Tuning a nanobody against a putative HNH endonuclease

The target is a putative DNA-binding HNH endonuclease from Perisivirus Pr, possibly just one domain of it: MDYDCISKLIKYSPESGKLFWVKRDDVCKSWNTRYAGKEAFTATLNGYKYGKILGKNYYAHRIAWLIMNGEFADEIDHIDGNRSNNIYNNLRSVSHQNNMKKYNYAVKQ

The starting binder is a nanobody, numbered sequentially along its chain rather than by an antibody scheme: DVQLQASGGGSVQAGGSLRLSCVASQNIVSKYTMGWYRQVPGSQRERVALINNQAIYYAGSVEGRFTISRDNAKNSIYLQMNNLKPEDSAVYYCRATRNGSYWGQGTQVTVSS

The predicted pose of the binder on its target:
């Protein structure tokens, strides 16, 4: 699944790090009463927030990154080391960090 | 192919204001994650502000002083920069992201004390 699909199903709060279910017209009324507007991805796996979207499993930080950046990252680092803290300021792409370190190393010459 | 044109940089004294603009060559601003990044020579390019249909993000160093906005009809984003500090001096880049990313060329912002 990509940004266009997931962004219609999940809302992300970069300030709180929380994901929320969006109200859907393609489900029964009882699903929306139970879940719409409620926090999604509250389960954990190895300290990571975790959940399912349309029967497929995802880590919360990967969905948070997708919603904010329009694309998945290869790897996402939790800056403070807390795997459950998905506030956007706490997330960085490993590939982006590696590119910037490479540039800085070359400039020393 | 998406092209981004940033403008509005310049020199200003500390405490002053500038407004950056970025216009996209295609109708993408309402659909993409749009943002501003900045870089000083020898340092990492840092996130400054992001905007999309769900959220707005600001780096802590600029929150309360900078405002990102968009005008979907003009296919443009803006960065209003108030109470500028010498530490805000950098080349500012706009970026558009959706299943790939596009960068504009930089516009220099210089804040003197």
């Amino acid at each position: 699944m990509d940004y266009d699909c997931i962004s219609k199903l999940i809302k992300y709060s970069p300030e709180s790090g929380k994901l929320f279910w969006v109200k859907r017209d393609d489900v029964c009324k009882s699903w929306n009463t139970r879940y719409a507007g409620k926090e999604a991805f509250t389960a954990t796996l190895n300290g990571y927030k975790y959940g399912k979207i349309l029967g497929k499993n995802y880590y919360a930080h990967r969905i948070a990154w997708l919603i904010m950046n329009g694309e998945f990252a290869d790897e996402i680092d939790h800056i403070d080391g807390n795997r459950s803290n998905n506030i956007y300021n706490n997330l960085r792409s490993v590939s982006h960090q590696n590119n910037m370190k490479k540039y800085n190393y070359a400039v020393k010459q | 192919d998406v092209q981004l044109q940033a403008s509005g940089g310049g020199s200003v004294q500390a405490g002053g204001s500038l407004r950056l603009s970025c216009v996209a060559s295609q109708n993408i601003v309402s659909k993409y994650t749009m943002g501003w990044y900045r870089q000083v020579p020898g340092s990492q390019r840092e996130r400054v502000a992001l905007i999309n249909n769900q959220a707005i993000y600001y780096a802590g160093s600029v929150e309360g002083r900078f405002t990102i906005s968009r005008d979907n009809a003009k296919n443009s984003i803006y960065l209003q920069m108030n109470n500028l500090k010498p530490e805000d001096s950098a080349v500012y880049y706009c970026r558009a992201t959706r299943n790939g990313s596009y960068w504009g060329q930089g516009t220099q912002v210089t804040v003197s004390s």

The site takes in the target's helical Tyr3, Asp4 and Ser7, the strand from Ile10 to Tyr12, the stretch from Leu66 to Glu71, and Tyr88 and Asn89. The nanobody meets it mostly with CDR2 and CDR3. All structures and effects on binding here are computed, not measured.

Each mutant is built on, and compared with, the best design so far, which I call the template. Mutations are always in the nanobody, and the residues they touch belong to the target.

We begin in CDR2 with L50M+Y57R. Leu50 rests against the target's Met68 and Tyr88, while Tyr57 lies against Tyr88 and hydrogen-bonds to Asn89. I'd call the pair neutral for predicted binding, so the template stays. The nanobody docks differently, with Met50 finding no lasting partner and Arg57 only grazing Ser93, Ser95 and Gln97. A similar result can hide a different interface.

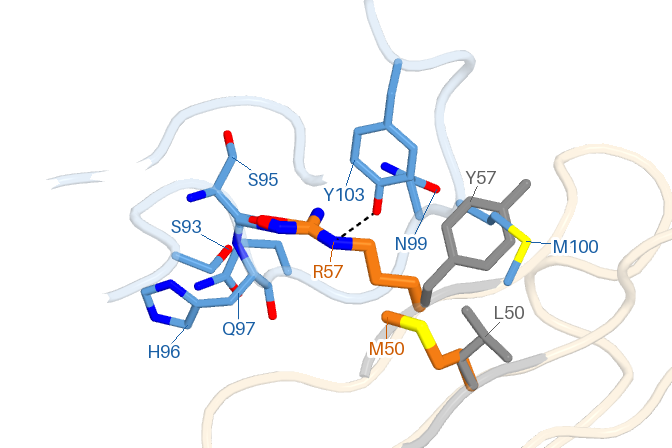
L50M+Y57R near target Ser93, Ser95 and Gln97, with the old binder laid onto the new pose, old side chains gray, new ones orange and target residues blue. Only one of the repeated predictions is pictured each time, with dashes for its possible hydrogen bonds; the discussion ignores those that don't recur across predictions.

In A55V+N99G, the outgoing Ala55 touches the target's Pro14 and Met68, and Asn99 in CDR3 makes a backbone-to-backbone hydrogen bond with Gly70. Predicted affinity is similar to the template's, and neither mutation is kept. Val55 has the same neighbors, Gly99 bonds to the backbone of Asn69 instead, and the nanobody's Arg47 and Tyr57 lose some contact. Glycine can plausibly stand in because a backbone bond needs no side chain.

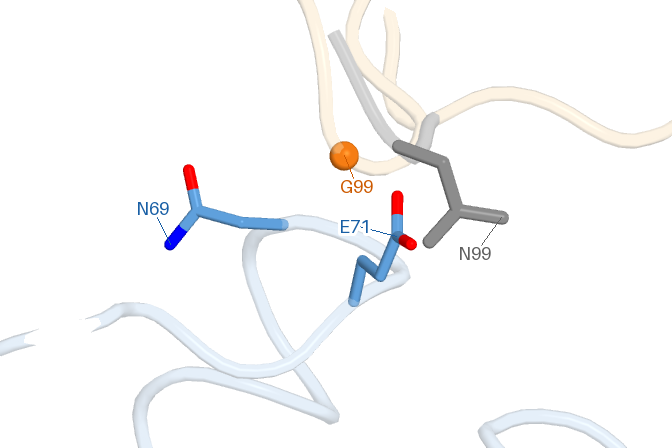
N99G near target Asn69 and Glu71, with the old binder laid onto the new pose.

Next is T33I+Q54I. Thr33 in CDR1 leans on the target's Asn69. Gln54 in CDR2 hydrogen-bonds to the backbone of Ser7, Ile10 and Tyr12 and rests against Lys11 and Ile67. The pair renders the nanobody far less potent in prediction, with no reliable docking. Isoleucine's side chain cannot make glutamine's hydrogen bonds, a likely cost, though either mutation could contribute.

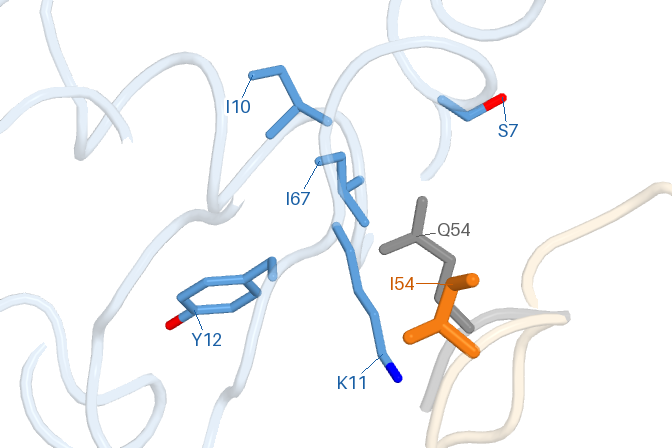
Q54I laid onto the template's pose, near target Ser7, Ile10 and Tyr12.

Q54W changes that backbone-binding glutamine alone. Swapping in tryptophan is expected to leave a much weaker binder, and again no convincing pose emerges. A glutamine amide both donates and accepts hydrogen bonds at the end of a slim arm, and a bulky indole probably cannot reproduce that fit.

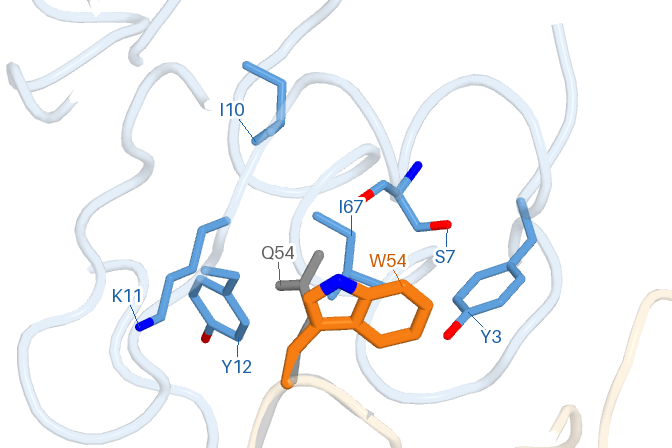
Q54W laid onto the template's pose, near target Ser7, Ile10, Lys11 and Tyr12.

Y58L+G100N alters Tyr58, which brushes the target's Asn89, and Gly100, which brushes Glu71. I'd call this neutral for modelled binding, and the template stands. The replacements graze the same partners, suggesting that both sit at the rim, where little is at stake.

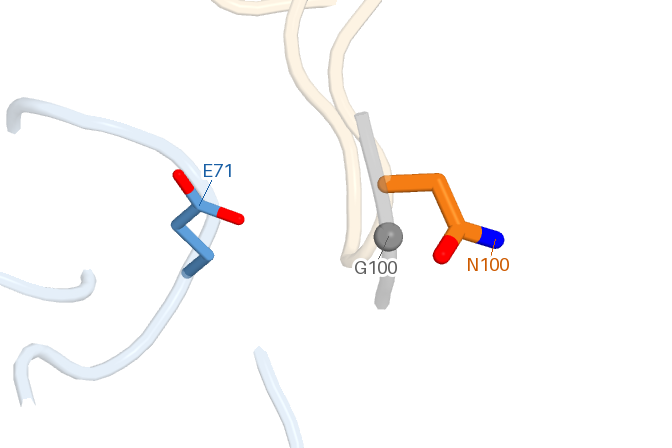
G100N beside target Glu71.

T33V+L50M revisits Thr33, against the target's Asn69, and Leu50, against Met68 and Tyr88. Predicted affinity is higher, and this mutant becomes the template. Val33 nestles among Tyr3, Met68, Asn69 and Gly70, Met50 touches Asn69 and Tyr88, and the nanobody's Tyr57 now reaches Met68. Valine is threonine's shape with a methyl for the hydroxyl, which may suit the nonpolar surfaces of Tyr3 and Met68. The two mutations share the credit, since neither is tested alone.

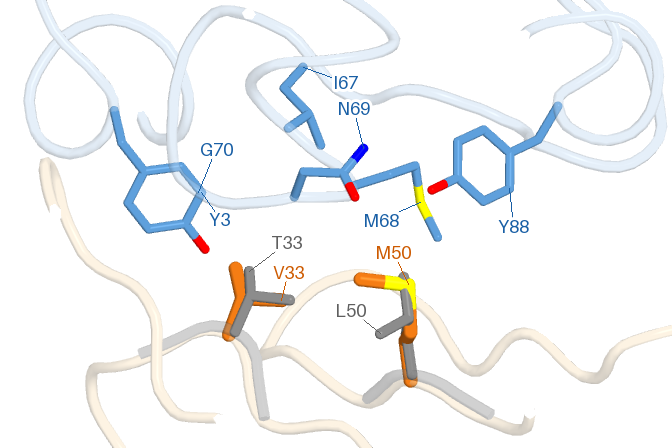
T33V+L50M among target Tyr3, Met68, Asn69, Gly70 and Tyr88.

Now comes N99G+G100F. In this template Asn99 hydrogen-bonds to the target's Asp2, Tyr3 and Asp4 as well as Gly70, and the backbone of Gly100 bonds to Glu71. The pair renders the nanobody more potent in prediction and is carried forward. Gly99 keeps the Gly70 backbone bond, while Phe100 has no consistent partner. The pose shifts, giving the nanobody's Asn52 a hydrogen bond to Tyr3 and costing Arg47 its bonds to the Tyr88 and Leu91 backbone. The reseating may help, but the contacts don't clearly explain the gain.

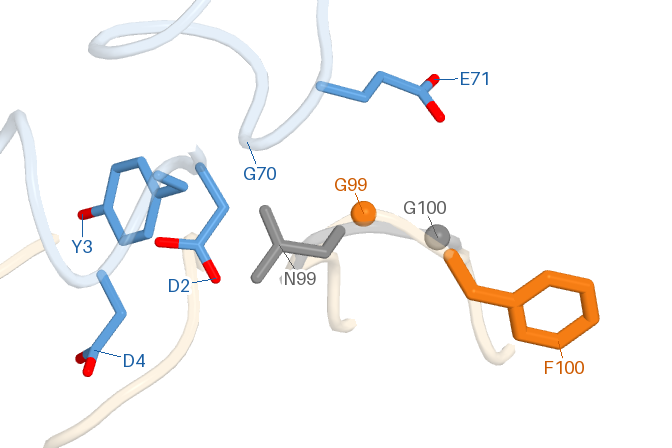
N99G+G100F near target Asp2, Tyr3, Asp4, Gly70 and Glu71.

N53S changes a CDR2 residue with no persistent contact of its own. Swapping in serine is predicted to leave a far weaker binder. Ser53 does hydrogen-bond to the target's Tyr3, but neighboring Asn52 loses its bond to that residue, and the nanobody's Thr97 comes off Asn69. Perhaps Asn53 helps shape the loop. A new hydrogen bond is no guarantee of a better interface.

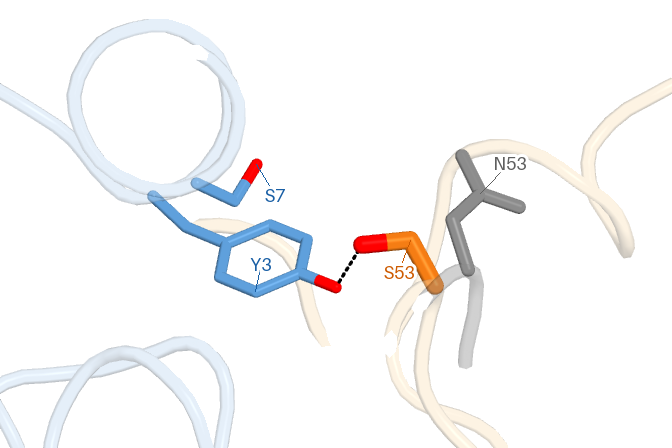
N53S near target Tyr3 and Ser7.

Q54N+T97I shortens Gln54, still bonded to the backbone of the target's Ser7, Ile10 and Tyr12, and replaces Thr97 in CDR3, which lies along Asn69, Gly70 and Glu71. I'd call it a heavy loser for predicted binding, with no trustworthy pose. Asparagine keeps the amide but may lack the reach, and isoleucine removes a hydroxyl while adding bulk. Either could be responsible.

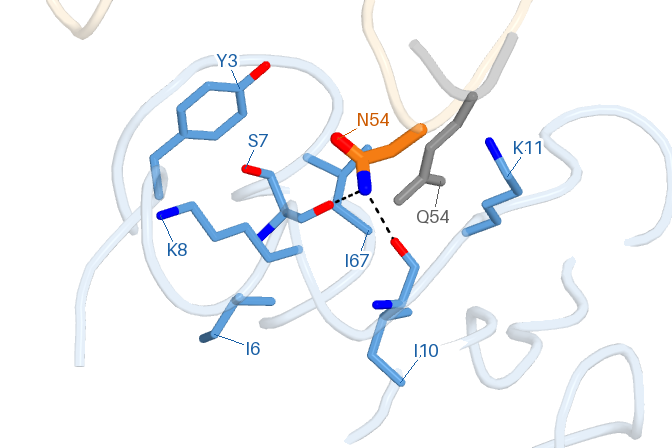
Q54N near target Ser7, Ile10, Lys11 and Ile67.

R95W+G99S replaces Arg95, which forms a salt bridge with the target's Glu71, and Gly99, the backbone partner of Gly70. Computed affinity is much lower, and the docking becomes uncertain. Tryptophan cannot pair with a negative charge as arginine does, and serine may restrict the loop, but the effects can't be separated.

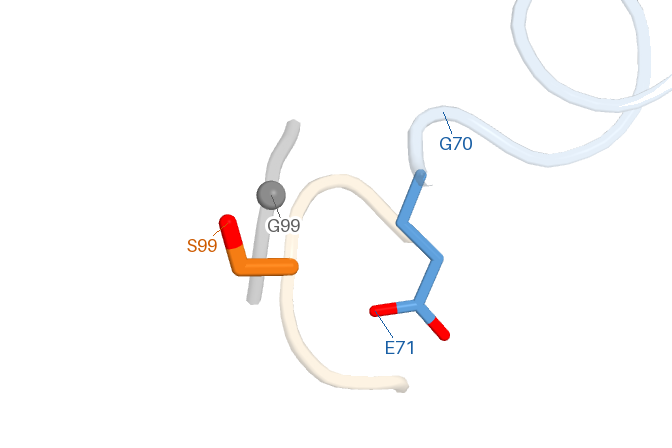
G99S beside target Gly70 and Glu71.

T97V trades just the hydroxyl of Thr97 for a methyl, alongside the target's Asn69, Gly70 and Glu71. It renders the nanobody far less potent in prediction. Val97 touches the same residues, although the pose shifts and the nanobody's Arg47 gains a bond to Asn69. Those contacts don't account for the drop. My guess is that the hydroxyl suits these polar surroundings or steadies CDR3.

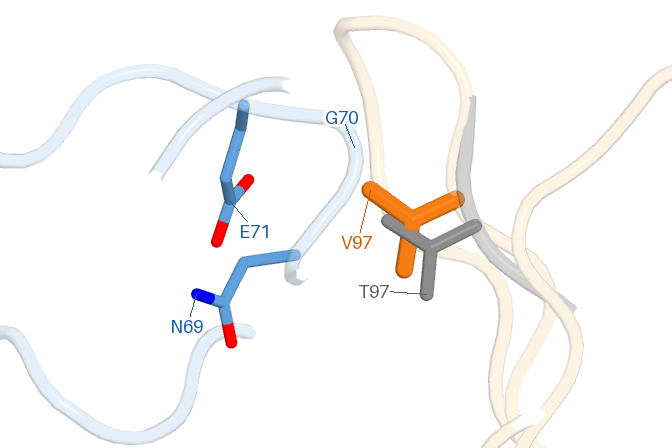
T97V against target Asn69, Gly70 and Glu71.

R98I removes a CDR3 arginine that forms a salt bridge with the target's Asp4. Swapping in isoleucine should, by the model, leave about as good a binder, so arginine stays. Ile98 settles against Tyr3, and that nonpolar contact may make up for the lost charge pair.

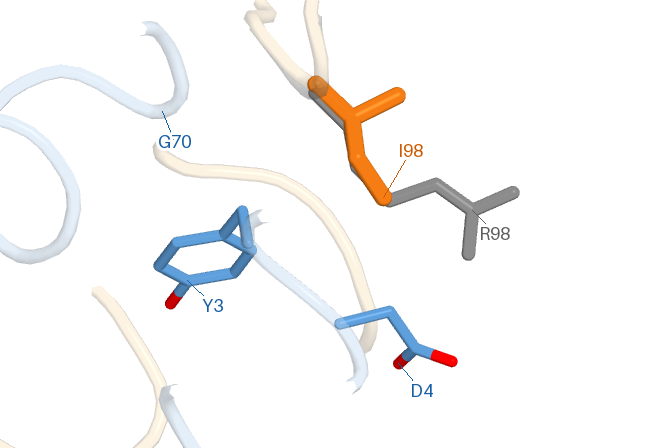
R98I near target Tyr3 and Asp4.

Y57R now appears alone, replacing a tyrosine that touches the target's Met68 and Tyr88 and hydrogen-bonds to Asn89. I'd call it a winner for predicted binding, and it joins the template. Arg57 preserves those contacts, reaches Pro14 and forms a salt bridge with Glu15. Elsewhere, the nanobody's Lys31 meets Asp4, Arg47 bonds to Asn69 and Asn52 settles against Tyr3. Arginine's long stem seems to do the ring's packing while its tip reaches the acid. In the first mutant it sat in a different pose, so the benefit apparently depends on context.

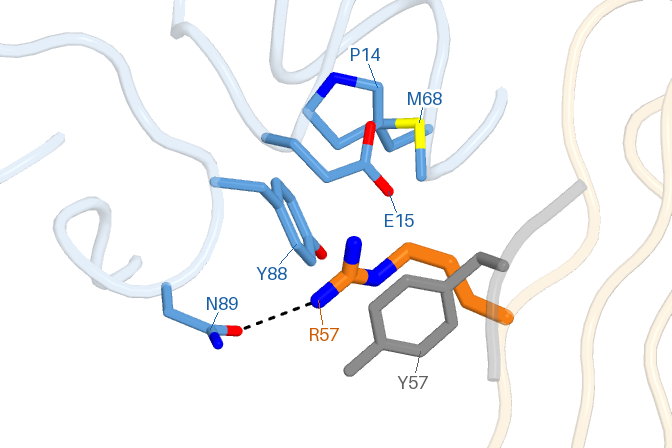
Y57R among target Pro14, Glu15, Met68, Tyr88 and Asn89.

N52W+R57L changes that arginine along with Asn52, which hydrogen-bonds to the target's Tyr3 and the backbone of Ile67. Predicted affinity is far lower, with no dependable pose. Tryptophan may crowd a spot fitted to a small amide, and leucine offers nothing polar to Glu15 or Asn89.

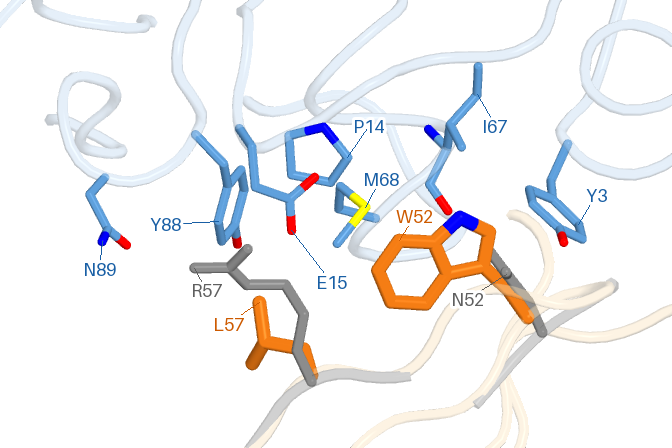
N52W+R57L laid onto the template's pose, near target Tyr3, Glu15, Ile67 and Asn89.

T97V returns on the updated template, where Thr97 still lies along the target's Asn69, Gly70 and Glu71. It renders the nanobody less potent in prediction, though less drastically than before. Val97 keeps Gly70 and Glu71 but loses Asn69. Losing on both templates suggests that the hydroxyl matters, since the shape hardly changes.

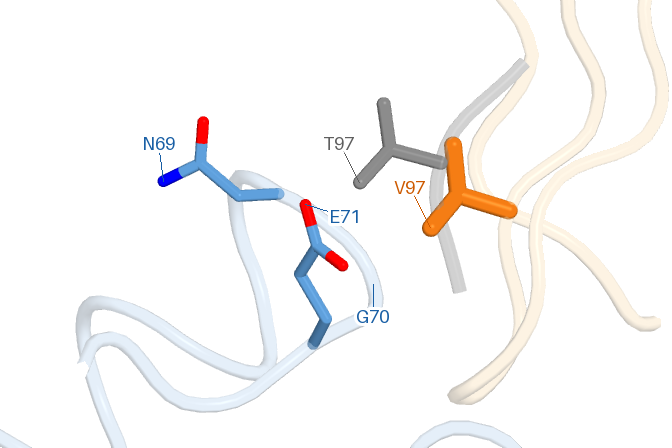
T97V near target Asn69, Gly70 and Glu71.

Q54R+R57S replaces both the glutamine bonded to the target's backbone and the arginine paired with Glu15. Swapping these in is expected to leave a much weaker binder, and the model cannot place it with confidence. Arginine's side chain donates hydrogen bonds but cannot accept them as glutamine's does, and serine is probably too short to reach Glu15.

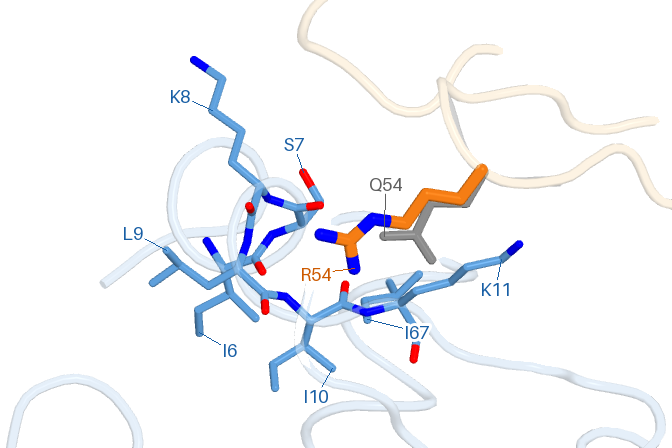
Q54R laid onto the template's pose, near target Ser7, Ile10 and Lys11.

K31R+R57F exchanges Lys31 in CDR1, which rests on the target's Asp4, and Arg57, which spans from Glu15 to Asn89. I'd call it a big loser for modelled binding. Arg31 merely skims Tyr3. Phe57 touches Met68, Tyr88 and Asn89 but makes neither the salt bridge nor the hydrogen bond, and the nanobody's Arg98 loses a salt bridge to Asp2. Packing alone seems insufficient at 57, though K31R may share the blame.

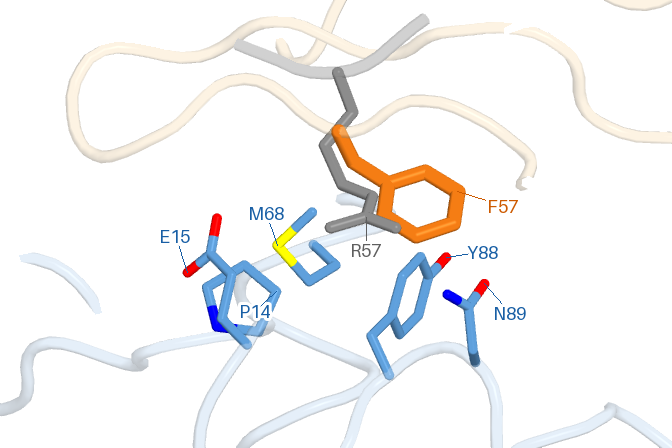
R57F among target Pro14, Glu15, Met68, Tyr88 and Asn89.

K31L+R57S alters the same partners of the target's Asp4 and Glu15. Predicted affinity is far lower than the template's. Leu31 hardly reaches Tyr3, and Ser57 retains only Pro14. The pose shifts, with the nanobody's Arg47 moving toward Tyr88 and Asn89 and Asn52 losing its bond to Tyr3. Removing positive charges next to target acids is a plausible cause.

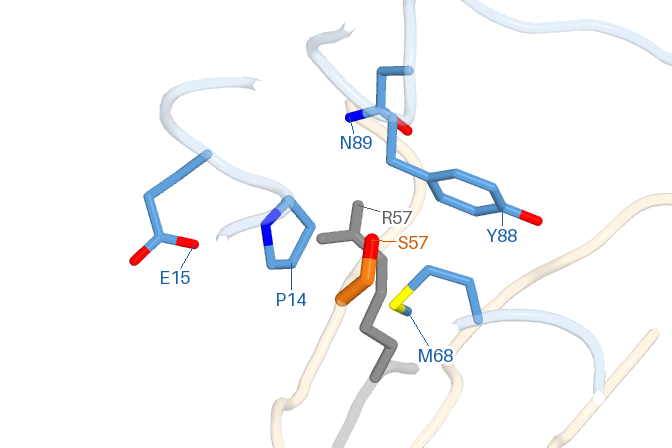
R57S near target Pro14, Glu15, Met68, Tyr88 and Asn89.

V33P+R98A replaces Val33, seated among the target's Tyr3, Met68, Asn69 and Gly70, and Arg98, now paired with Asp2 and Asp4. It renders the nanobody far less potent in prediction, without a credible pose. Proline may distort the backbone, and alanine supplies neither arginine's charge nor isoleucine's bulk. The pairing leaves the cause open.

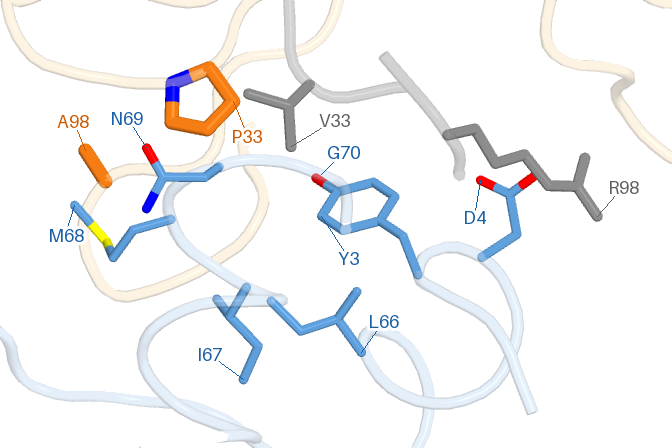
V33P+R98A near target Tyr3, Asp4, Met68, Asn69 and Gly70.

The best design overall carries T33V+L50M+Y57R+N99G+G100F. It is predicted to bind far better than the start, with a confidently modelled interface: DVQLQASGGGSVQAGGSLRLSCVASQNIVSKYVMGWYRQVPGSQRERVAMINNQAIRYAGSVEGRFTISRDNAKNSIYLQMNNLKPEDSAVYYCRATRGFSYWGQGTQVTVSS

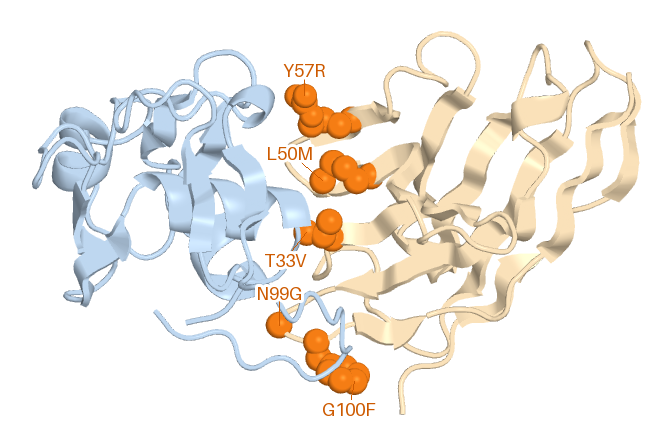
The final complex, with the target pale blue, the nanobody pale orange and side chains that differ from the start as orange spheres.

So what does this target want? The predictions favor a nanobody that hydrogen-bonds to its backbone: Gln54 to Ser7, Ile10 and Tyr12, Asn52 to Ile67, Arg47 to Met68, and Gly99 to Gly70. They favor nonpolar Val33, Met50 and Ala55 around the target's Met68, with polar Thr97 along Asn69 to Glu71. Positive side chains meet the target's acids, with Arg57 at Glu15, Arg95 at Glu71, and Lys31 and Arg98 at Asp4, although isoleucine serves about as well at 98.

The predictions argue against replacing Gln54, trading Thr97 for valine, or putting serine at 53, even though Asn53 makes no lasting contact. On the less direct evidence of paired mutations, they also discourage tryptophan at 52 or 95, proline at 33, and stripping the charge from Arg57.